# Minibinder variants against an actinomycete 2'-5' RNA ligase

A tryptophan on a strand of the target, a 2'-5' RNA ligase from Actinomycetes, marked the site occupied by a 63-residue minibinder. All structures and binding outcomes described here were computed, and none was tested by experiment.

Target sequence: MSQGHSVLVVPVPELDEYIRDRTAHYDASFLSSDPAFVHAHITVLGPWLPEPSHADLDTVGSIMASSNPFDTTLATVDTFPDGLIHLRADPDGPLRALTAALVEAFPQCPPYEGRFPDPVPHLTLDRCTDGITRESVEADLRHRLPVHLHVDRVDLQWWANHDCHVRGSWHLGSPESEPGAPGPAVTPRSPVP

Starting binder sequence: MKSSAEMKKQRLRELRDKIRSGEATPDDIREAKKLIWIMWQQGIDPSAVVSPEEIDAIFSLLD

Predicted starting complex, target first:
Amino acid sequence: MSQGHSVLVVPVPELDEYIRDRTAHYDASFLSSDPAFVHAHITVLGPWLPEPSHADLDTVGSIMASSNPFDTTLATVDTFPDGLIHLRADPDGPLRALTAALVEAFPQCPPYEGRFPDPVPHLTLDRCTDGITRESVEADLRHRLPVHLHVDRVDLQWWANHDCHVRGSWHLGSPESEPGAPGPAVTPRSPVP
Amino acid sequence: MKSSAEMKKQRLRELRDKIRSGEATPDDIREAKKLIWIMWQQGIDPSAVVSPEEIDAIFSLLD
Repeated sequence: MSQGHSVLVVPVPELDEYIRDRTAHYDASFLSSDPAFVHAHITVLGPWLPEPSHADLDTVGSIMASSNPFDTTLATVDTFPDGLIHLRADPDGPLRALTAALVEAFPQCPPYEGRFPDPVPHLTLDRCTDGITRESVEADLRHRLPVHLHVDRVDLQWWANHDCHVRGSWHLGSPESEPGAPGPAVTPRSPVP
Repeated sequence: MKSSAEMKKQRLRELRDKIRSGEATPDDIREAKKLIWIMWQQGIDPSAVVSPEEIDAIFSLLD
């Protein structure tokens, strides 16, 4: 197994075509052949453990099981001072709560390696350059925004050159990620790949 | 052994130093752009290594 980067994310499949295209433009070695891997995402916690134990995975599962699904909207294209063009989630309180719970359980994995005491949940779109602006990205996305996102799942993604894949997936509010789990007979989830 | 995030930050520092000294090749500049973008995707903060002004300057090179 190659050296890589572990991250817990909320997938945003509605924007995946766009983000896959940008990924191909910048570094196609990060395009995943795993059909469960959604490139468009909001980071909940990264870096995470590169080799989590079964107990670590159980801890993540317990946090997700105790967290309710929620809705948020991705509508406004904005920039951070470093030129990163992004979408913010509004409301973002439940995302911040997921991050806080994970940080409490994994204090060795501070978000962004501790550089931001209160990181802003966001989806990275692109970066400012001579040919790419907030306005041009907004125009490119006009037919896809706003995204009304129902957050009911967190994925554990592995990022490595030529080897991006999902290593785990959890439903919010459910003790099991597979269809047919106790209590969820009304809306079974697709199998984890 | 260094983490993947630390390896990326180390490489970005090397590329930054080449760019600052005028010794960066076009391939070095393309690598820096790729690296910054992938760091953003992975939740690694490139501003730990390059200021926002430097990021803008890097992305303006080679147009």

That tryptophan, target Trp159, met Ile38, Gln41 and Gln42 of the binder's second helix. On the same helix, Trp37 lay against target Arg22, Thr23 and Tyr26, and Trp40 against target Asp82, Leu84 and Arg127. Helix 1 reached target His5 and Glu113, the loop after helix 2 ran past target Arg115, and helix 3 touched target Asp82 and Thr129. Each variant was built from and compared with the best design so far, called the reference. All edits were to the binder.

1. Trp40Tyr, Ser47Gln and Ala48Leu together greatly reduced predicted binding. In the reference, binder Trp40 hydrogen-bonded to target Asp82, while in the loop Ala48 rested on target Arg115 and Ser47 grazed it. The variant could not be placed reliably on the target, so no new contacts could be read and no single edit blamed. The starting design remained the reference.

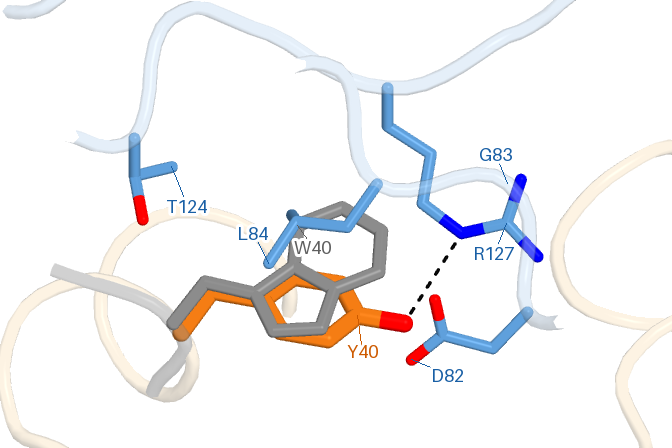
Trp40Tyr is shown with the old side chain in gray, the new one in orange, and target residues including Asp82, Leu84 and Arg127 in blue. These views use one predicted model apiece and draw its polar contacts as dashes; the description keeps to bonds found in a majority of the models.

2. The variant with Ile38Val, Gly43Ile and Ile55Leu scored far below the reference and was dropped. Binder Ile38 had lain against target Phe30 and Trp159, whereas Gly43 in the loop and Ile55 in helix 3 made only marginal contact. Valine may have covered the aromatic patch less well, or a branched residue may have strained the turn at position 43, but no dependable complex emerged to settle this.

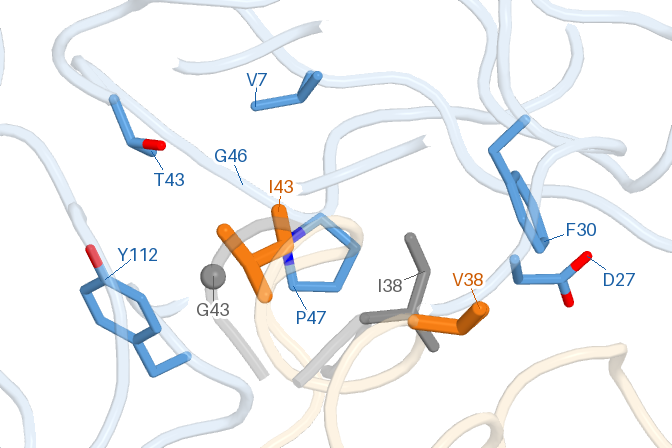
Gly43Ile and Ile38Val are shown with target Phe30, Gly46, Pro47 and Tyr112.

3. Ser47Asp alone was predicted to be severely damaging and was not kept. The loop serine had only brushed target Arg115, and with aspartate the binder's placement became uncertain. So slight a contact did not explain the loss. One possibility was that another negative charge was unwelcome where binder Asp45 already lay close to target Asp82.

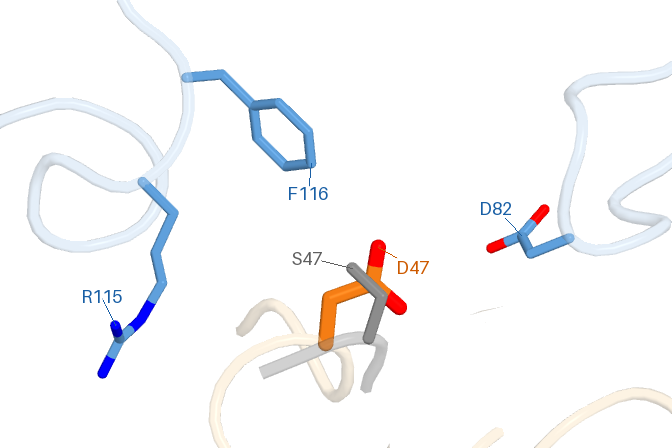
Ser47Asp is shown beside target Asp82, Arg115 and Phe116.

4. With Gln42Pro, the design was expected to be a much weaker binder, and the reference stood. At the end of helix 2, Gln42 had contacted target His5 and Trp159 and made a backbone hydrogen bond with the histidine. The variant had no reliable bound arrangement. Proline lacks an amide hydrogen and restricts the backbone, so it probably distorted this end of the helix.

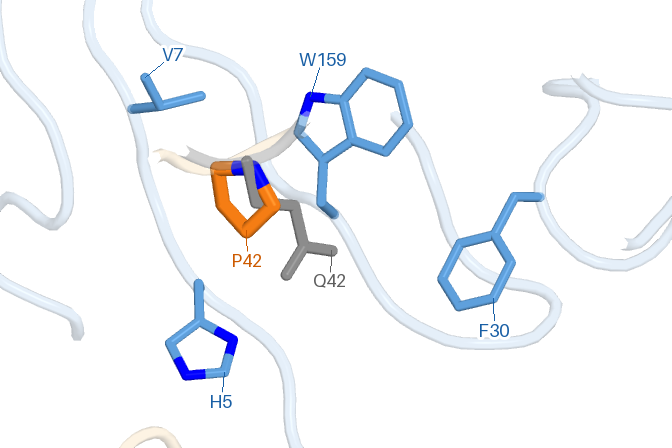
Gln42Pro is shown among target His5, Val7, Phe30 and Trp159.

5. Lys33Met left predicted binding essentially unchanged. The lysine in helix 2 had no lasting partner, whereas methionine reached target Tyr26, and binder Lys34 gained contact with target Asp27. Methionine suits an aromatic neighbor, but this extra contact apparently added little, and the edit was not carried forward.

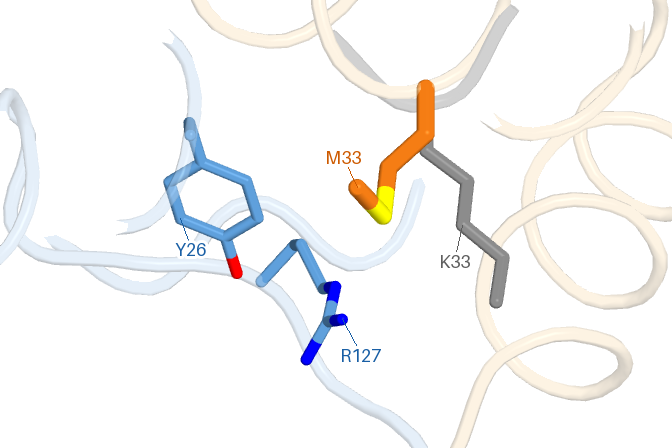
Lys33Met is shown with target Tyr26 and Arg127.

6. Trp40Asp greatly improved predicted binding, and this variant became the reference. The helix 2 tryptophan had hydrogen-bonded to target Asp82 and leaned on target Leu84 and Arg127. Aspartate gave up the Asp82 contact, kept Leu84 and formed a salt bridge with Arg127, against which binder Ile36 and Ile55 now also settled. Pairing with the arginine's positive charge appeared to suit this spot better than covering it with a large ring.

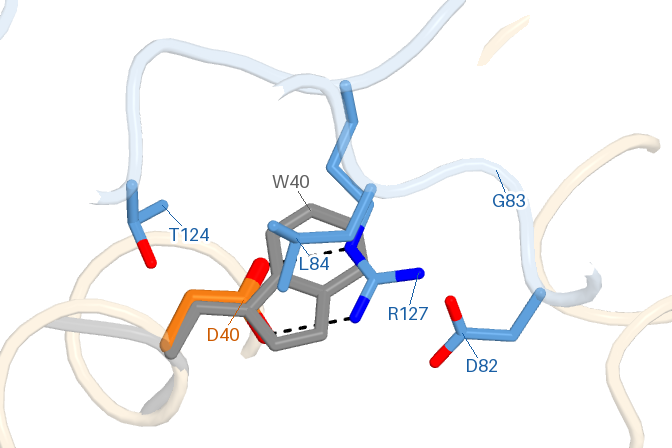
Trp40Asp is shown with target Asp82, Leu84, Thr124 and Arg127.

7. Lys9Asn, Gln41Thr and Asp63Lys scored far below the new reference and were discarded. In helix 1, Asn9 lost the lysine's salt bridge to target Glu113. In helix 2, the shorter Thr41 kept the backbone hydrogen bond to target His41 but no longer reached target Trp159. The binder's terminal Lys63 gained a hydrogen bond to target His25. Either loss could have mattered, as could threonine's poorer fit in a helix.

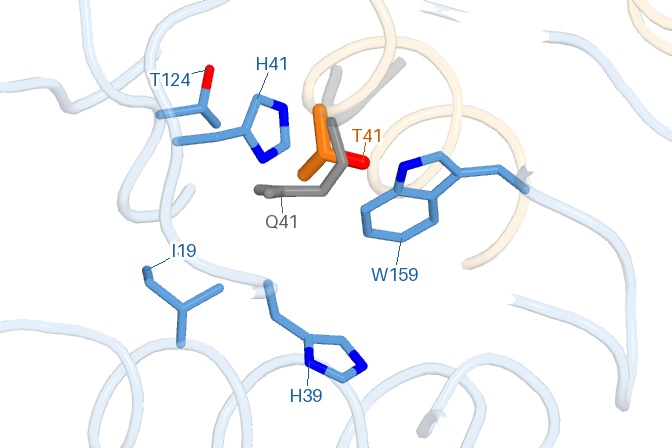
Gln41Thr is shown with target His41, Thr124 and Trp159.

8. Ile38Leu reduced predicted binding, so isoleucine stayed. Both side chains reached from helix 2 to target Phe30. Elsewhere, binder Ser4 lost contact with target His5 and binder Ser47 lost a backbone hydrogen bond with target Arg115, although binder Gln41 gained packing against target His41. The different branching may have shifted how the binder sat, since the local contact alone offered no explanation.

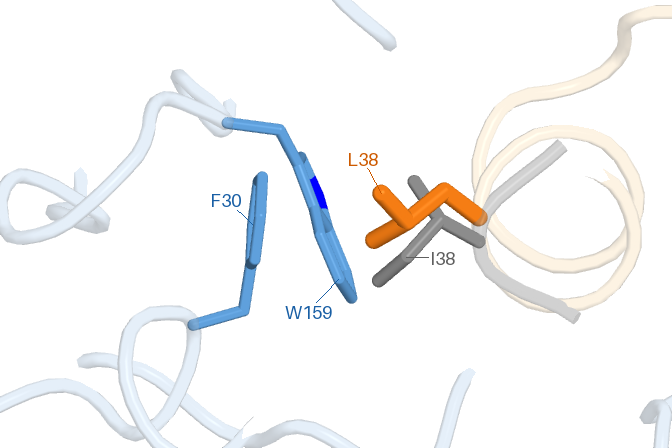
Ile38Leu is shown next to target Phe30 and Trp159.

9. The combination of Gly43Tyr, Ala48Gly and Phe59Ile was predicted to be damaging and was set aside. In the loop, Tyr43 spread over target Thr43, Gly46, Tyr112 and His122, where glycine had made little contact. However, Gly48 largely let go of target Arg115, and Ile59 in helix 3 lost the phenylalanine's contact with target Tyr26. These losses may have outweighed the new packing, or the tyrosine itself may have strained the loop.

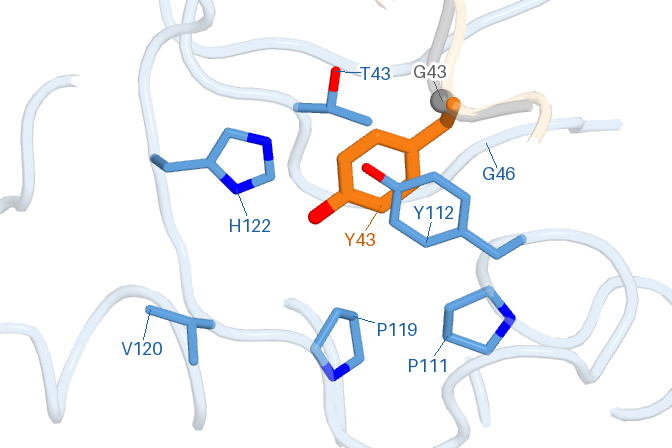
Gly43Tyr is shown among target Thr43, Gly46, Tyr112 and His122.

10. Gln42Ile was expected to give a stronger binder and was carried into the reference. Isoleucine kept the contacts with target His5 and Trp159 and added target Val7, suggesting that this largely nonpolar patch preferred a hydrocarbon to an amide. Position 42 lost its backbone hydrogen bond to target His5, but binder Ala5 formed one and binder Lys8 also met that histidine. The binder's loop meanwhile gave up some contact with target Arg115.

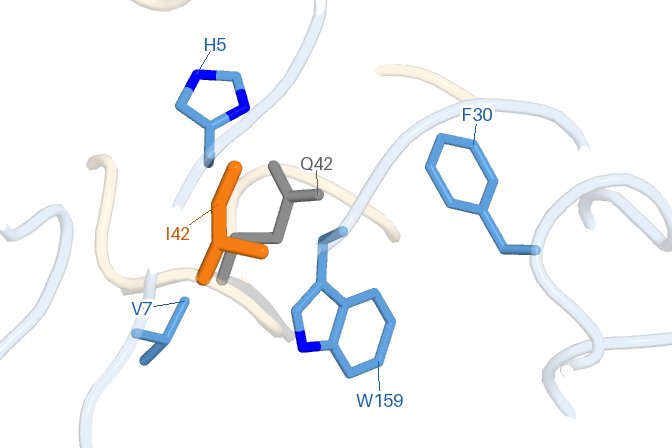
Gln42Ile is shown among target His5, Val7, Phe30 and Trp159.

11. Ser4Ala, Ala5Ser and Asp56Leu together scored above the reference, and all three were adopted. In helix 1, Ala4 kept the contacts with target Gln3 and His5, while Ser5 added a hydrogen bond to His5 alongside the backbone one. In helix 3, Asp56 had only skimmed target Cys128, whereas Leu56 lay against target Asp82. The new hydrogen bond or the removal of an acid near Asp82 could have helped, but neither was tested alone.

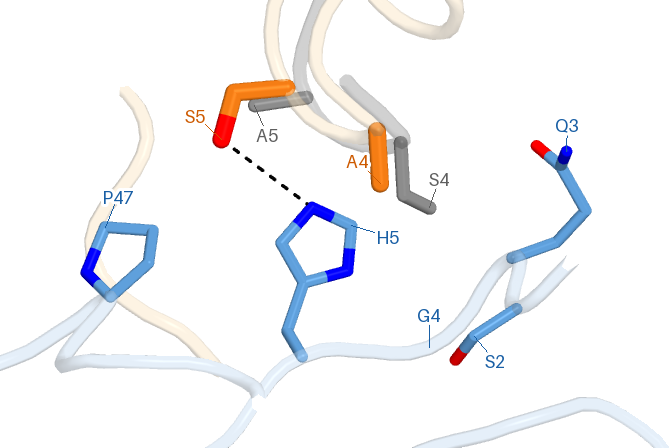
Ser4Ala and Ala5Ser are shown with target Gln3, Gly4 and His5.

12. Met1Leu was predicted to be tolerated, without enough benefit to be kept. The binder's first residue had no persistent contact as methionine, and as leucine it touched the target's own Met1. Binder Asp45 also lost contact with target Tyr112. Chain ends are often mobile, so a contact between two of them probably counted for little.

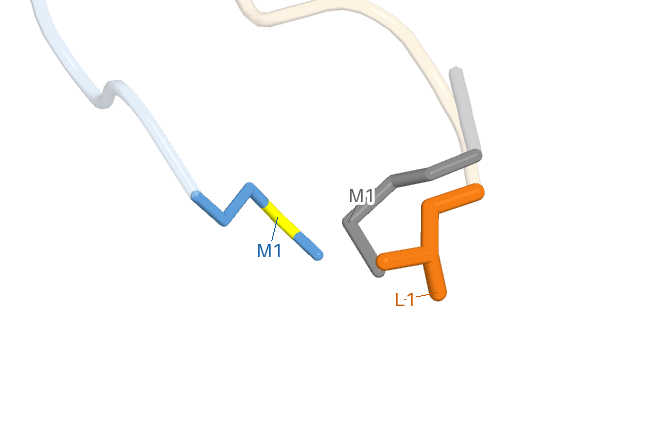
The binder's Met1Leu edit is shown beside target Met1.

13. With Met7Gln, Asp45Ser and Ile55Leu, predicted binding was about the same, and the reference was retained. Gln7 in helix 1 drew back from target Gln3, and position 55 switched from target Arg127 to Asp82. In the loop, Ser45 lost the salt bridge to target Arg115 but also removed a negative charge near target Asp82. These effects may have been small or may have offset one another.

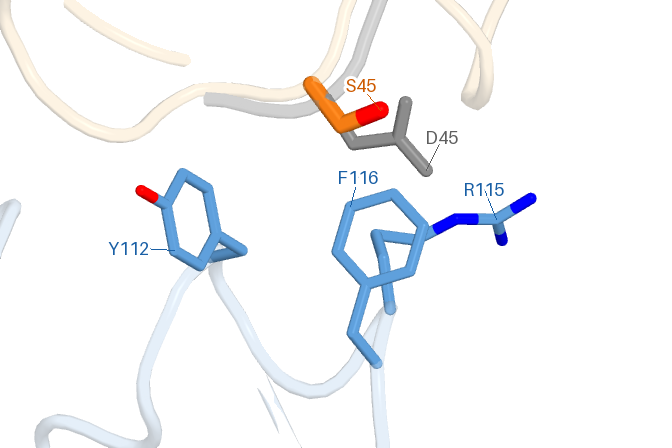
Asp45Ser is shown with target Tyr112, Arg115 and Phe116.

14. Ala48Leu scored about level with the reference and was not adopted. The larger loop residue touched target Glu113 as well as Arg115, and binder Ser47 gained a hydrogen bond to that arginine, while binder Asp45 lost contact with target Phe116. There was evidently room for leucine, but these charged neighbors seemed to offer little reward for more nonpolar surface.

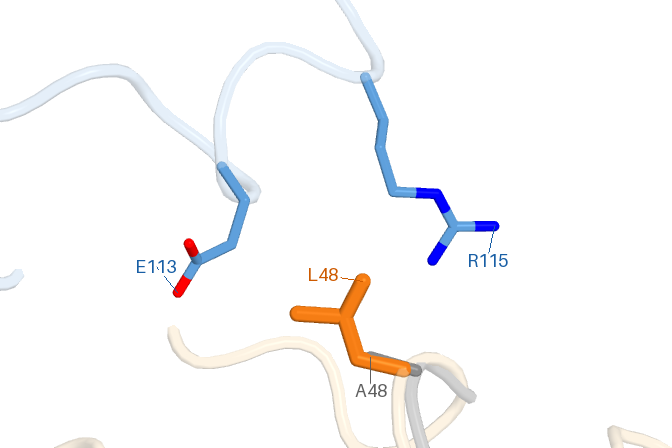
Ala48Leu is shown next to target Glu113 and Arg115.

15. On its own, Asp45Ser left predicted binding unchanged, so the aspartate stayed. Serine again touched target Arg115 and Phe116 without the salt bridge, and the binder's contacts around target His5 rearranged. The salt bridge thus appeared dispensable, perhaps because attraction to target Arg115 had been balanced by repulsion from target Asp82.

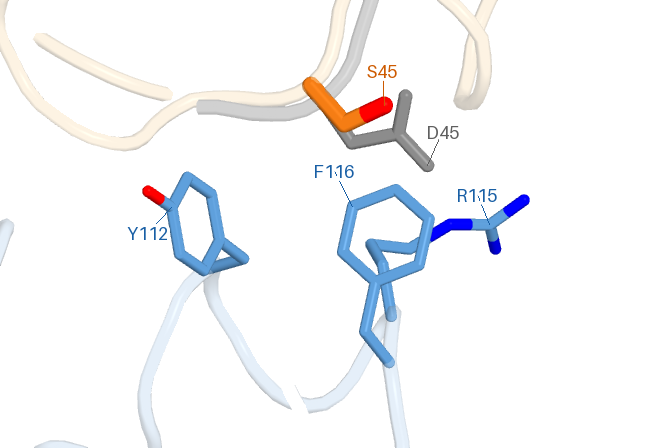
Asp45Ser is shown near target Tyr112, Arg115 and Phe116.

16. Lys2Leu, Ala48Leu and Ile55Leu were predicted to be tolerated together but did not displace the reference. Near the binder's N terminus, Leu2 scarcely reached target Met1, where lysine had no stable partner. Leu48 again added target Glu113, and Leu55 again traded target Arg127 for Asp82. Combining these leucines brought no evident gain, despite new hydrogen bonds from binder Ser47 to target Arg115.

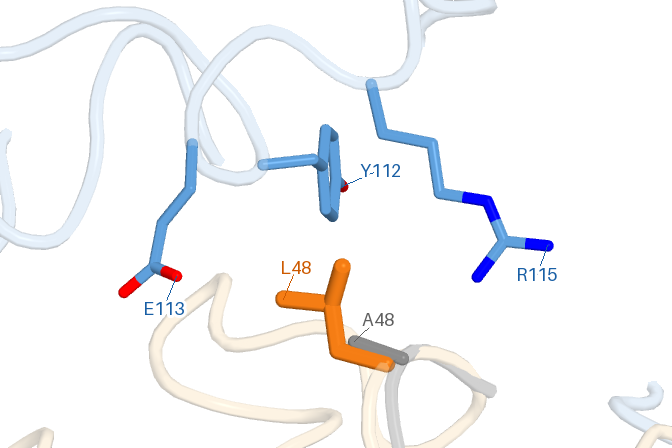
Ala48Leu is shown with target Tyr112, Glu113 and Arg115.

17. Ser47Arg was expected to give neither a stronger nor a weaker binder and was left out. Where serine had hardly met target Arg115, arginine formed a salt bridge with target Asp82. The cost of ordering a long side chain near another positive charge may have cancelled the gain. Its tolerance contrasted with the damage from aspartate here, although that was tried on an earlier reference.

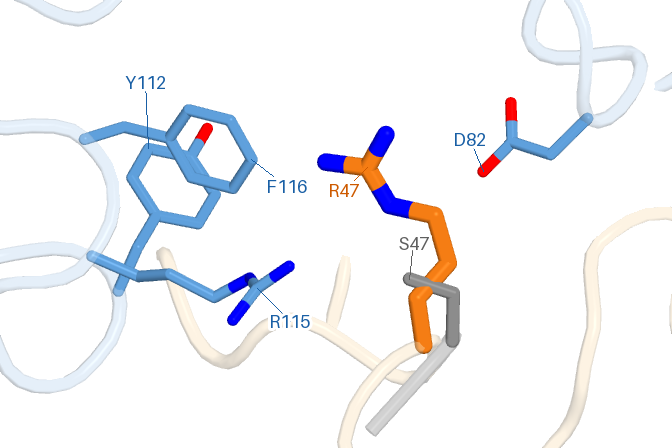
Ser47Arg is shown with target Asp82, Tyr112, Arg115 and Phe116.

18. Asp40Arg, Ile42Ala and Ser47Gln sharply reduced predicted binding and were rejected. Binder Arg40 reached target Tyr112 and hydrogen-bonded to target His122, but it replaced the salt bridge to target Arg127 with a like charge. The small Ala42 lost target Val7, while Gln47 gained hydrogen bonds to target Asp82 and Arg115. The charge reversal and the lost nonpolar contact were the likeliest causes, though their shares could not be separated.

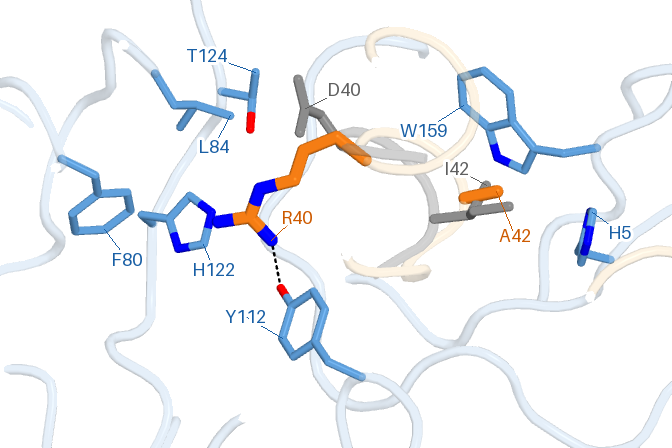
Asp40Arg and Ile42Ala are shown with target His5, Leu84, Tyr112, His122 and Trp159.

The best design overall was variant 11, which carried Ser4Ala, Ala5Ser, Trp40Asp, Gln42Ile and Asp56Leu. It scored far above the starting design, and its interface was predicted with confidence.

Final binder sequence: MKSASEMKKQRLRELRDKIRSGEATPDDIREAKKLIWIMDQIGIDPSAVVSPEEILAIFSLLD

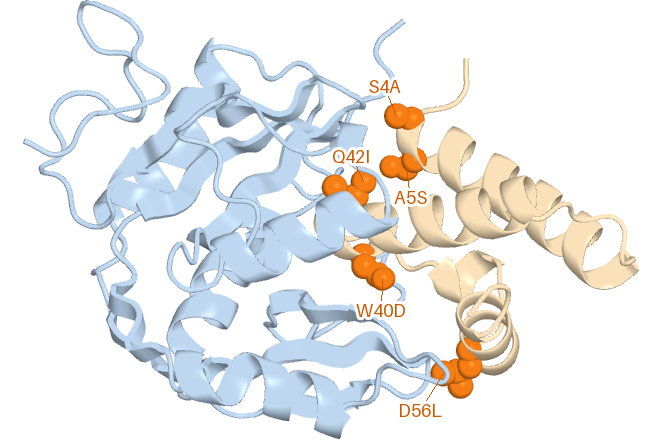
The final complex is shown with the target in pale blue, the binder in pale orange, and side chains that differ from the start as orange spheres.

The predictions favored a binder anchored through helix 2, with a short acidic side chain at position 40 to pair with target Arg127 and a branched nonpolar one at position 42 against target His5, Val7 and Trp159. Single edits supported both choices, as well as isoleucine over leucine at position 38 beside target Phe30. Binder Ala4, Ser5 and Leu56 were favored as a group. The best design also kept Trp37 against the target helix bearing Tyr26, Gln41 at target His41 and Trp159, Lys9 paired with target Glu113, and Phe59 on target Tyr26 and Arg127, although their individual worth was not isolated.

The predictions argued against proline at binder position 42 and aspartate at 47. Less certainly, because other edits came with them, they also disfavored a positive charge at 40 and bulky replacements for Gly43. New contacts from binder positions 1, 33, 47 and 48 brought no predicted gain by themselves, so matching charge and shape along helix 2 appeared to matter more than enlarging the interface.